Engineering a minibinder against an acyl dehydratase

The target is an acyl dehydratase from Pseudomonadota, or possibly one domain of it: MSEFQTLYFEDLSVSMRESSRNQVTKEKVAAFAEISGDHNPIHLDEAYAATTPFGGCIAHGIFTASFVSALIATRLPGPGSIYISQNLSFRAPVMIGDTVETTIEVLELVERGRRVKLKCECRVGDKIVLSGEAEVKATAKPA

The starting design is a minibinder of 74 residues: GKVLTIAEVDEKERKFNEAFAPVREKLLKEYRESKGGEDTEDVFEKWMEAQEFHDREYLPIWRQRREAEAAANQ

The site combines a helical patch carrying target Pro41, Tyr48 and Thr51, the adjoining loop from Thr52 to Gly55, a loop from Arg91 to Pro93, and Lys127 on a strand. The binder meets it with two helices and the loop between them. Binder Phe20, Arg24, Trp47 and His54 gather around target Thr51 to Phe54, binder Tyr31, Glu41 and Phe44 face target Arg91 to Pro93, and binder Tyr58, Leu59 and Trp62 cover target Tyr48. Each variant's structure and change in binding are computed, not measured.

Trial 1 makes F16Y+H54E+L59F, and predicted affinity falls far below that of the starting design. In the starting design, binder His54 on helix 2 hydrogen bonds to target Thr51 and rests against Thr52 and Pro53, binder Leu59 lies on target Tyr48, and binder Phe16 only grazes target Thr51. A carboxylate may be a poor substitute for the closely packed histidine ring, but the variant cannot be placed reliably, and no single change can be blamed.

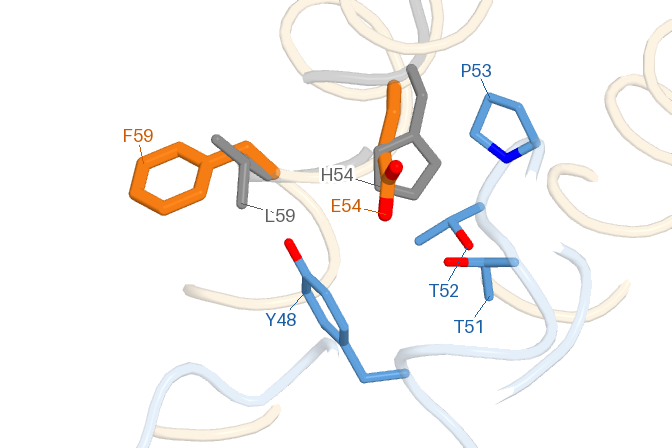
H54E and L59F laid onto the earlier design's pose near target Tyr48 and Thr51 to Pro53, with old side chains gray, new ones orange and target residues blue. These views use one predicted model apiece and draw its polar contacts as dashes; the text follows the consensus of the predictions, so the two can differ.

Trial 2, F44Y+H54Y+L59P, gives a far poorer predicted binder, again with no dependable placement. Binder Phe44, which lay against target Arg91, Ala92 and Pro93, gains a hydroxyl, and binder His54 gives way to a larger ring. Proline, lacking a backbone NH, may also distort helix 2. Any of these could contribute, and the starting design remains the running best.

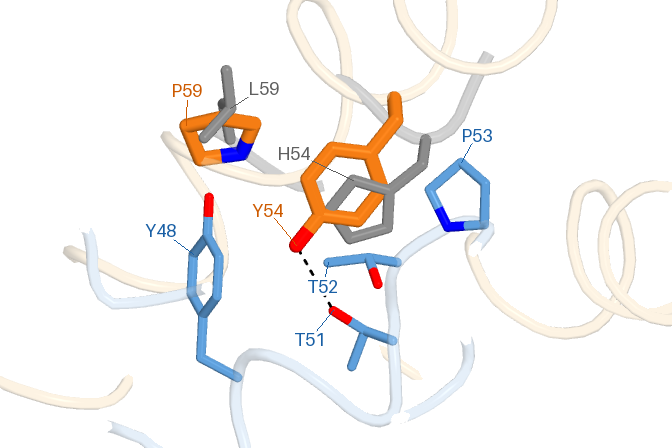
H54Y and L59P beside target Tyr48, Thr51, Thr52 and Pro53.

With K29R+W47M+D55Q in trial 3, predicted affinity rises. On helix 2, binder Trp47 touched target Phe54 and Pro93, whereas methionine keeps only Phe54. Binder position 29 has no lasting contact, and position 55 brushes target Tyr48 before and after. Elsewhere, binder Leu28 gains packing with target Phe54 and binder Glu41 with target Arg91, while binder Arg24 trades target Gly55 for Thr52. A flexible methionine may let the helices settle better, though its effect is not isolated. All three changes are carried forward.

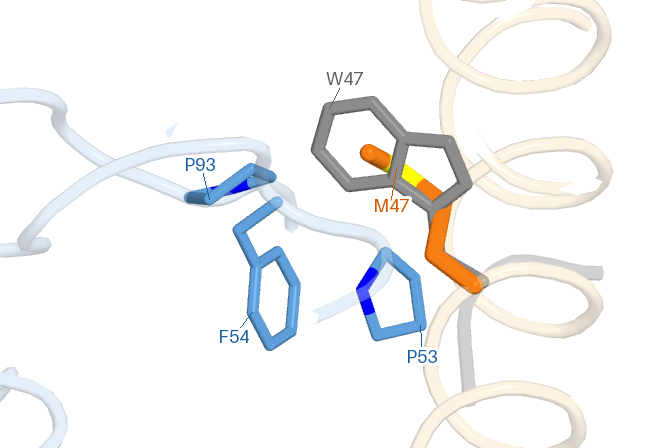
W47M beside target Pro53, Phe54 and Pro93.

Trial 4 introduces Y31H+E41M+F44A, and predicted affinity falls. Binder His31, on helix 1, still reaches target Lys127 but lacks the tyrosine's contact with Ala92 and Pro93. Binder Met41 cannot form the salt bridge to target Arg91, and binder Ala44 hardly reaches the loop that phenylalanine covered. Binder Ser34 and Thr40 also let go of target Lys127. Together the changes seem to strip this end of the interface of both packing and charge pairing.

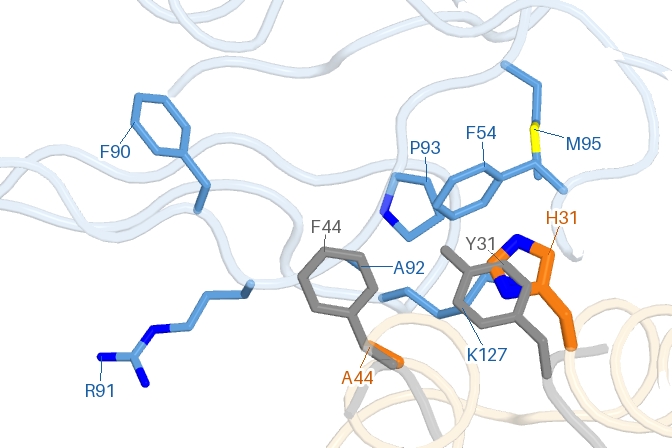
Y31H and F44A near target Arg91, Ala92, Pro93 and Lys127.

In trial 5, M47F leaves predicted affinity about the same. The new ring keeps target Phe54 and adds Pro53, but binder Arg24 and Gln51 lose some packing on that same loop. Gains and losses may cancel, suggesting that the position accepts more than one hydrophobic shape. The running best keeps Met47.

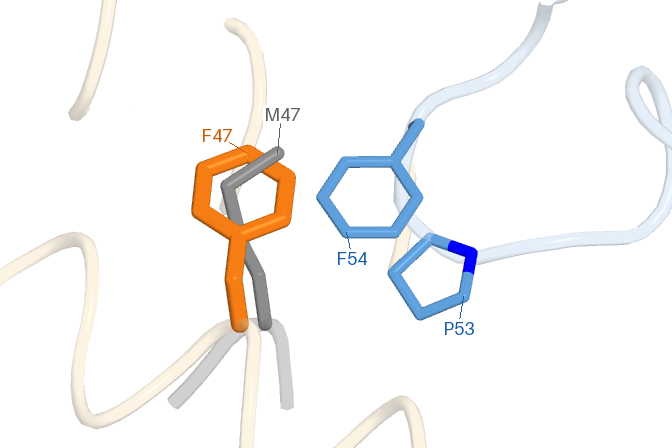
M47F beside target Pro53 and Phe54.

Trial 6, Y31F alone, yields a better predicted binder. Like the tyrosine, binder Phe31 lies against target Ala92, Pro93 and Lys127 and hydrogen bonds to that lysine through its backbone, so the contacts do not explain the gain. One possibility is that the hydroxyl was shedding water beside a largely nonpolar surface without finding a partner. Y31F joins the running best.

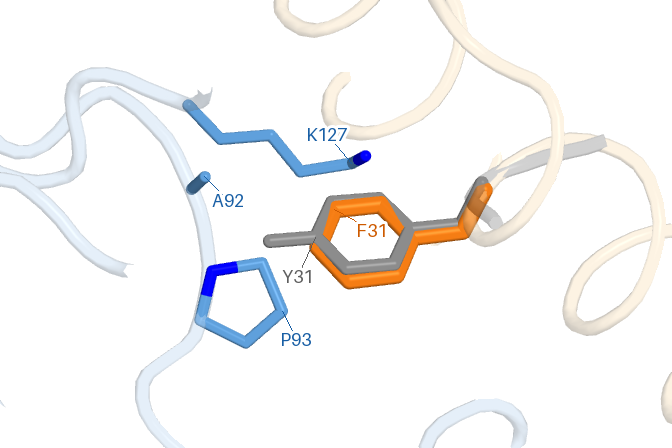
Y31F beside target Ala92, Pro93 and Lys127.

Trial 7 combines F31Y+G36S+E38D, and predicted affinity holds roughly level. The restored tyrosine makes the same contacts as phenylalanine, and binder position 38 stays off the target. In the binder's loop, Ser36 hydrogen bonds to the backbone of target Asp126, and binder Ser34 gains a hydrogen bond to target Lys127. The accompanying changes may offset the hydroxyl's return, but the set is not kept.

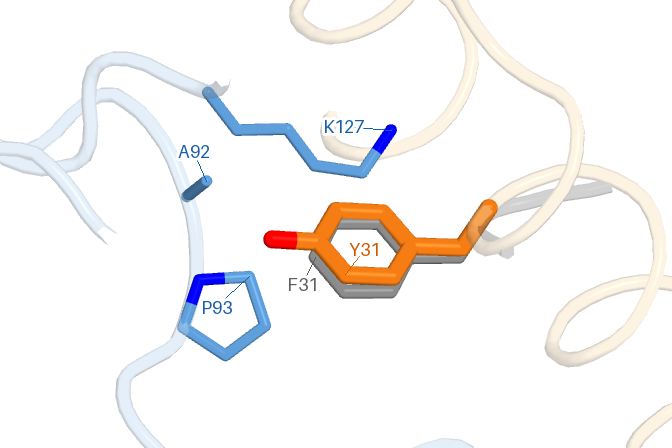
F31Y beside target Ala92, Pro93 and Lys127.

In trial 8, E41V+F44L+Q55L lowers predicted affinity. Valine gives up the salt bridge to target Arg91. Binder Leu44 touches only target Ala92, where the ring spanned Arg91 to Pro93, and binder Phe31 slips off target Pro93. Binder Leu55 cannot make the hydrogen bond to target Tyr48 that glutamine forms in the running best. As in trial 4, changing binder Glu41 and Phe44 together appears costly, though their shares cannot be separated.

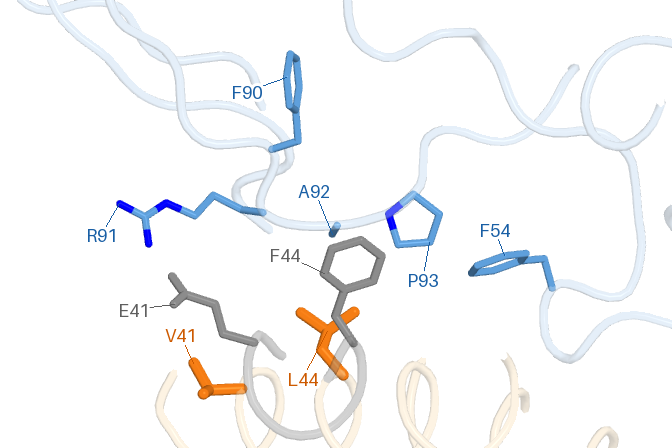
F44L and E41V near target Phe54 and Phe90 to Pro93.

Trial 9 makes G36S by itself, and predicted affinity is essentially unchanged. Binder Gly36 only skims target Asp126 and Lys127, while serine hydrogen bonds to the Asp126 backbone. Such a bond may merely replace one with water, so a new contact need not bring a net gain. Glycine stays.

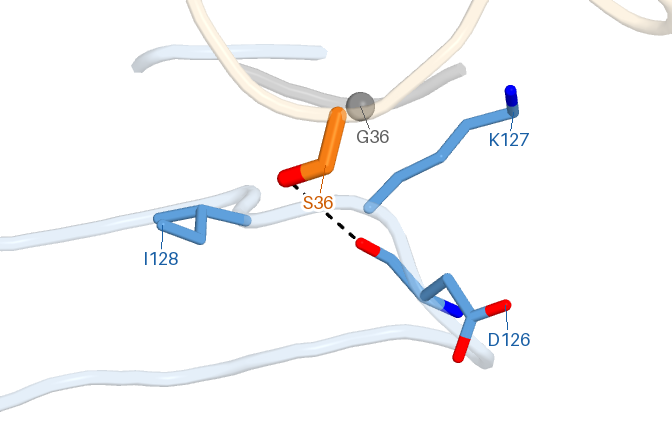
G36S beside target Asp126, Lys127 and Ile128.

Trial 10 brings F20L+F31W+F44Y, and predicted affinity falls steeply. In the running best, binder Phe20 rests on target Pro53, while binder Phe31 and Phe44 share target Ala92 and Pro93. Enlarging both of those neighboring rings could crowd them, and leucine may cover Pro53 less well. The variant has no reliable placement against which to check either idea.

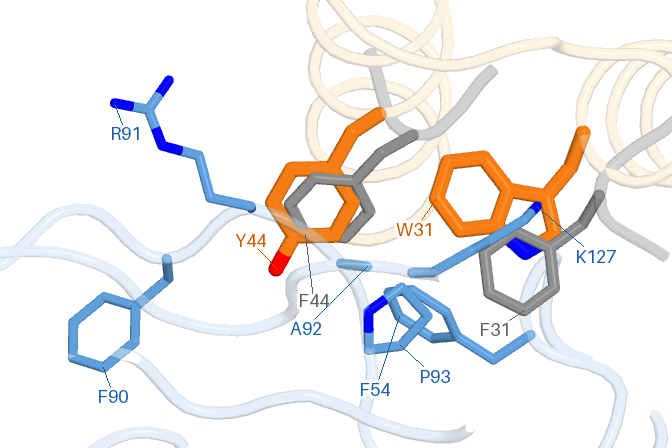
F44Y and F31W near target Phe54, Arg91 to Pro93 and Lys127.

The single change N17R, in trial 11, makes a poorer predicted binder. On helix 1, arginine lies against target Thr51, which asparagine scarcely reached, and binder Phe44 picks up target Phe54. However, binder Arg24 loses its hydrogen bonds to the backbone of target Ala50 and Thr51. A second long, positive side chain two turns away plausibly disturbs Arg24, at a cost that the added packing does not repay.

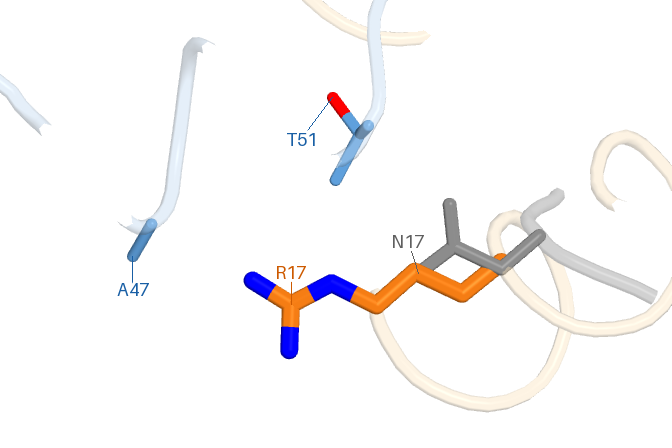
N17R beside target Ala47 and Thr51.

With F31M+S34Y+E41D in trial 12, predicted affinity falls a long way. Binder Met31 keeps its backbone bond to target Lys127 but packs only against Pro93. Binder Asp41 has glutamate's charge yet loses target Arg91, probably because it is one methylene shorter, and binder Phe44 comes away from target Arg91 and Ala92. Binder Tyr34 now bonds to the backbone of target Arg91, and binder Lys35 engages target Asp126 and Ile128, but these new contacts apparently cannot replace the old ones.

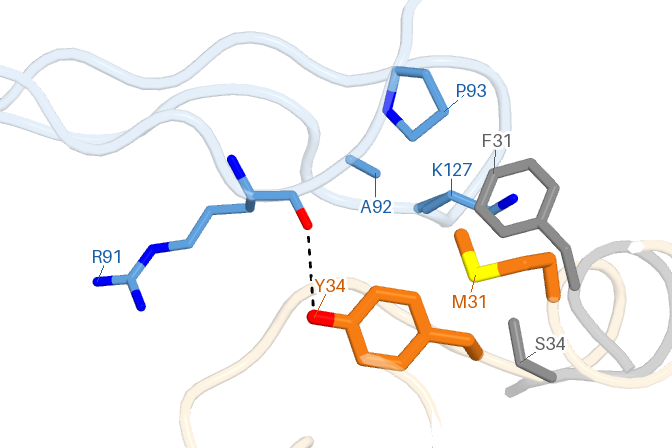
F31M and S34Y near target Arg91, Ala92, Pro93 and Lys127.

Trial 13, N17F+F31W+S34G, is a poorer predicted binder than the running best. Binder Trp31 retains the phenylalanine's contacts, and binder Gly34 preserves the backbone bond to target Lys127. Binder Phe17 settles on target Thr51, while binder Arg24 loses its bond to that residue's backbone and binder Glu41 loses packing with target Arg91. The echo of trial 11 suggests that bulk at binder position 17 interferes with Arg24, although the other changes may contribute.

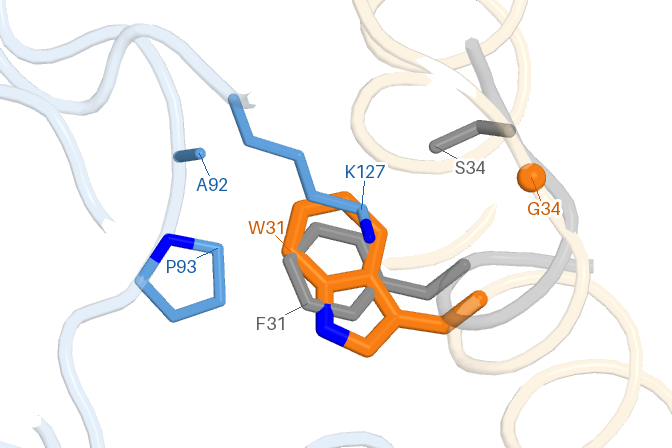
F31W and S34G beside target Ala92, Pro93 and Lys127.

Trial 14 makes F20Y, and predicted affinity falls. Either ring reaches from helix 1 to target Pro53, so the contacts offer no explanation. Proline presents a nonpolar face to aromatic rings, and an added hydroxyl may be poorly accommodated there.

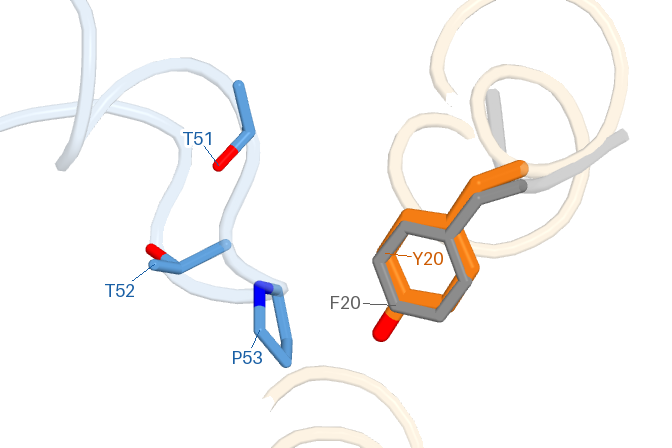
F20Y beside target Thr51, Thr52 and Pro53.

In trial 15, F20Y+L27I+Q51N gives a poorer predicted binder. Each changed residue keeps its partners: binder Tyr20 lies on target Pro53, binder Ile27 grazes it, and binder Asn51 meets target Pro53 and Phe54. Binder Leu28 and Met47 gain packing, but binder Arg24 leaves target Pro53. Since F20Y is unfavorable alone, it could account for the result, which says little about the other two changes.

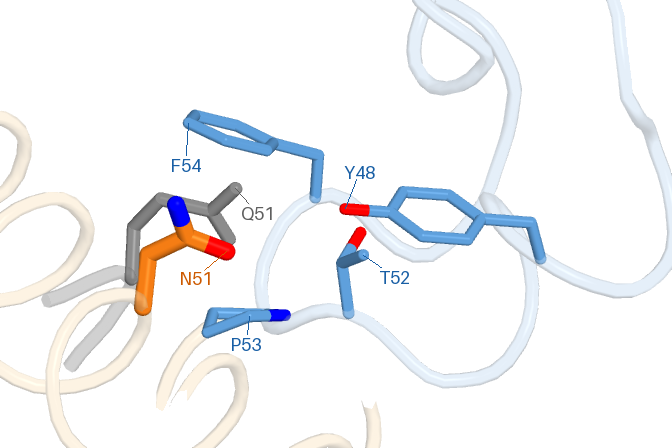
Q51N beside target Tyr48, Thr52, Pro53 and Phe54.

Trial 16 introduces V23I+E38D+P60I, and predicted affinity rises. None of these positions holds a lasting contact with the target before or after. Elsewhere, binder Asn17 closes onto target Thr51 as binder Tyr58 leaves it, and binder Gln51 gains a hydrogen bond to target Tyr48. The effect is presumably indirect. Removing a proline could make helix 2 more regular, but no single change can be credited. All three are kept.

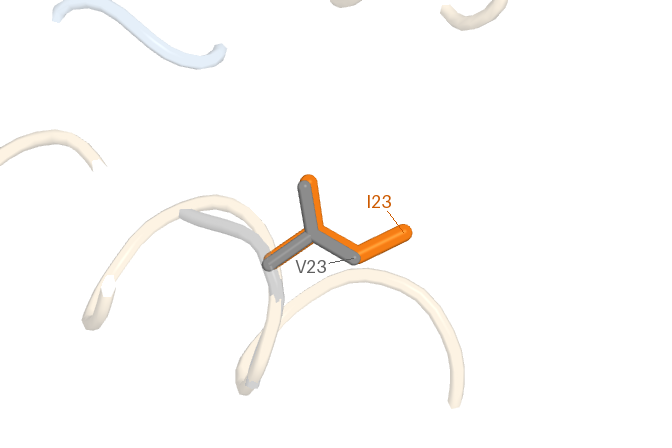
V23I on the binder, with no target residue near enough to be drawn.

The best design overall carries V23I+K29R+Y31F+E38D+W47M+D55Q+P60I and is a far better predicted binder than the start, with a confidently modelled interface: GKVLTIAEVDEKERKFNEAFAPIREKLLREFRESKGGDDTEDVFEKMMEAQEFHQREYLIIWRQRREAEAAANQ

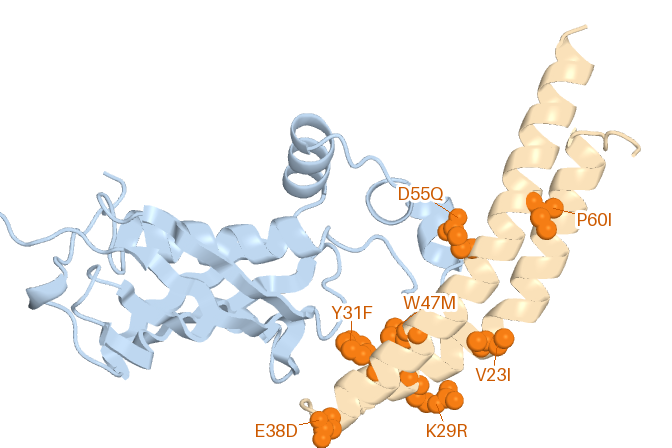
The whole final complex, with the target pale blue, the binder pale orange and side chains that differ from the start as orange spheres.

Around target Thr51 to Phe54, the predictions favor nonpolar packing joined to well-placed hydrogen bonds. Binder Phe20 covers target Pro53, and methionine or phenylalanine at binder position 47 meets target Phe54. Binder Arg24 bonds to the backbone of target Ala50 and Thr51, and binder His54 bonds to target Thr51, though it was only ever replaced alongside other changes. Target Tyr48 takes hydrogen bonds from binder Gln51 and Gln55 and aromatic packing from binder Tyr58 and Trp62. Over target Ala92 and Pro93, the predictions favor phenylalanines at binder positions 31 and 44, with a glutamate at 41 long enough to reach target Arg91 and a loop backbone that meets target Lys127.

The predictions disfavor a hydroxyl on binder Phe20, large side chains at binder position 17, and combinations that replace binder His54 or give up the Glu41 salt bridge along with nearby aromatic packing. Proline in helix 2 is probably best avoided, although that evidence comes only from combined changes. Extra contacts do not by themselves raise predicted affinity, while changes away from the target can.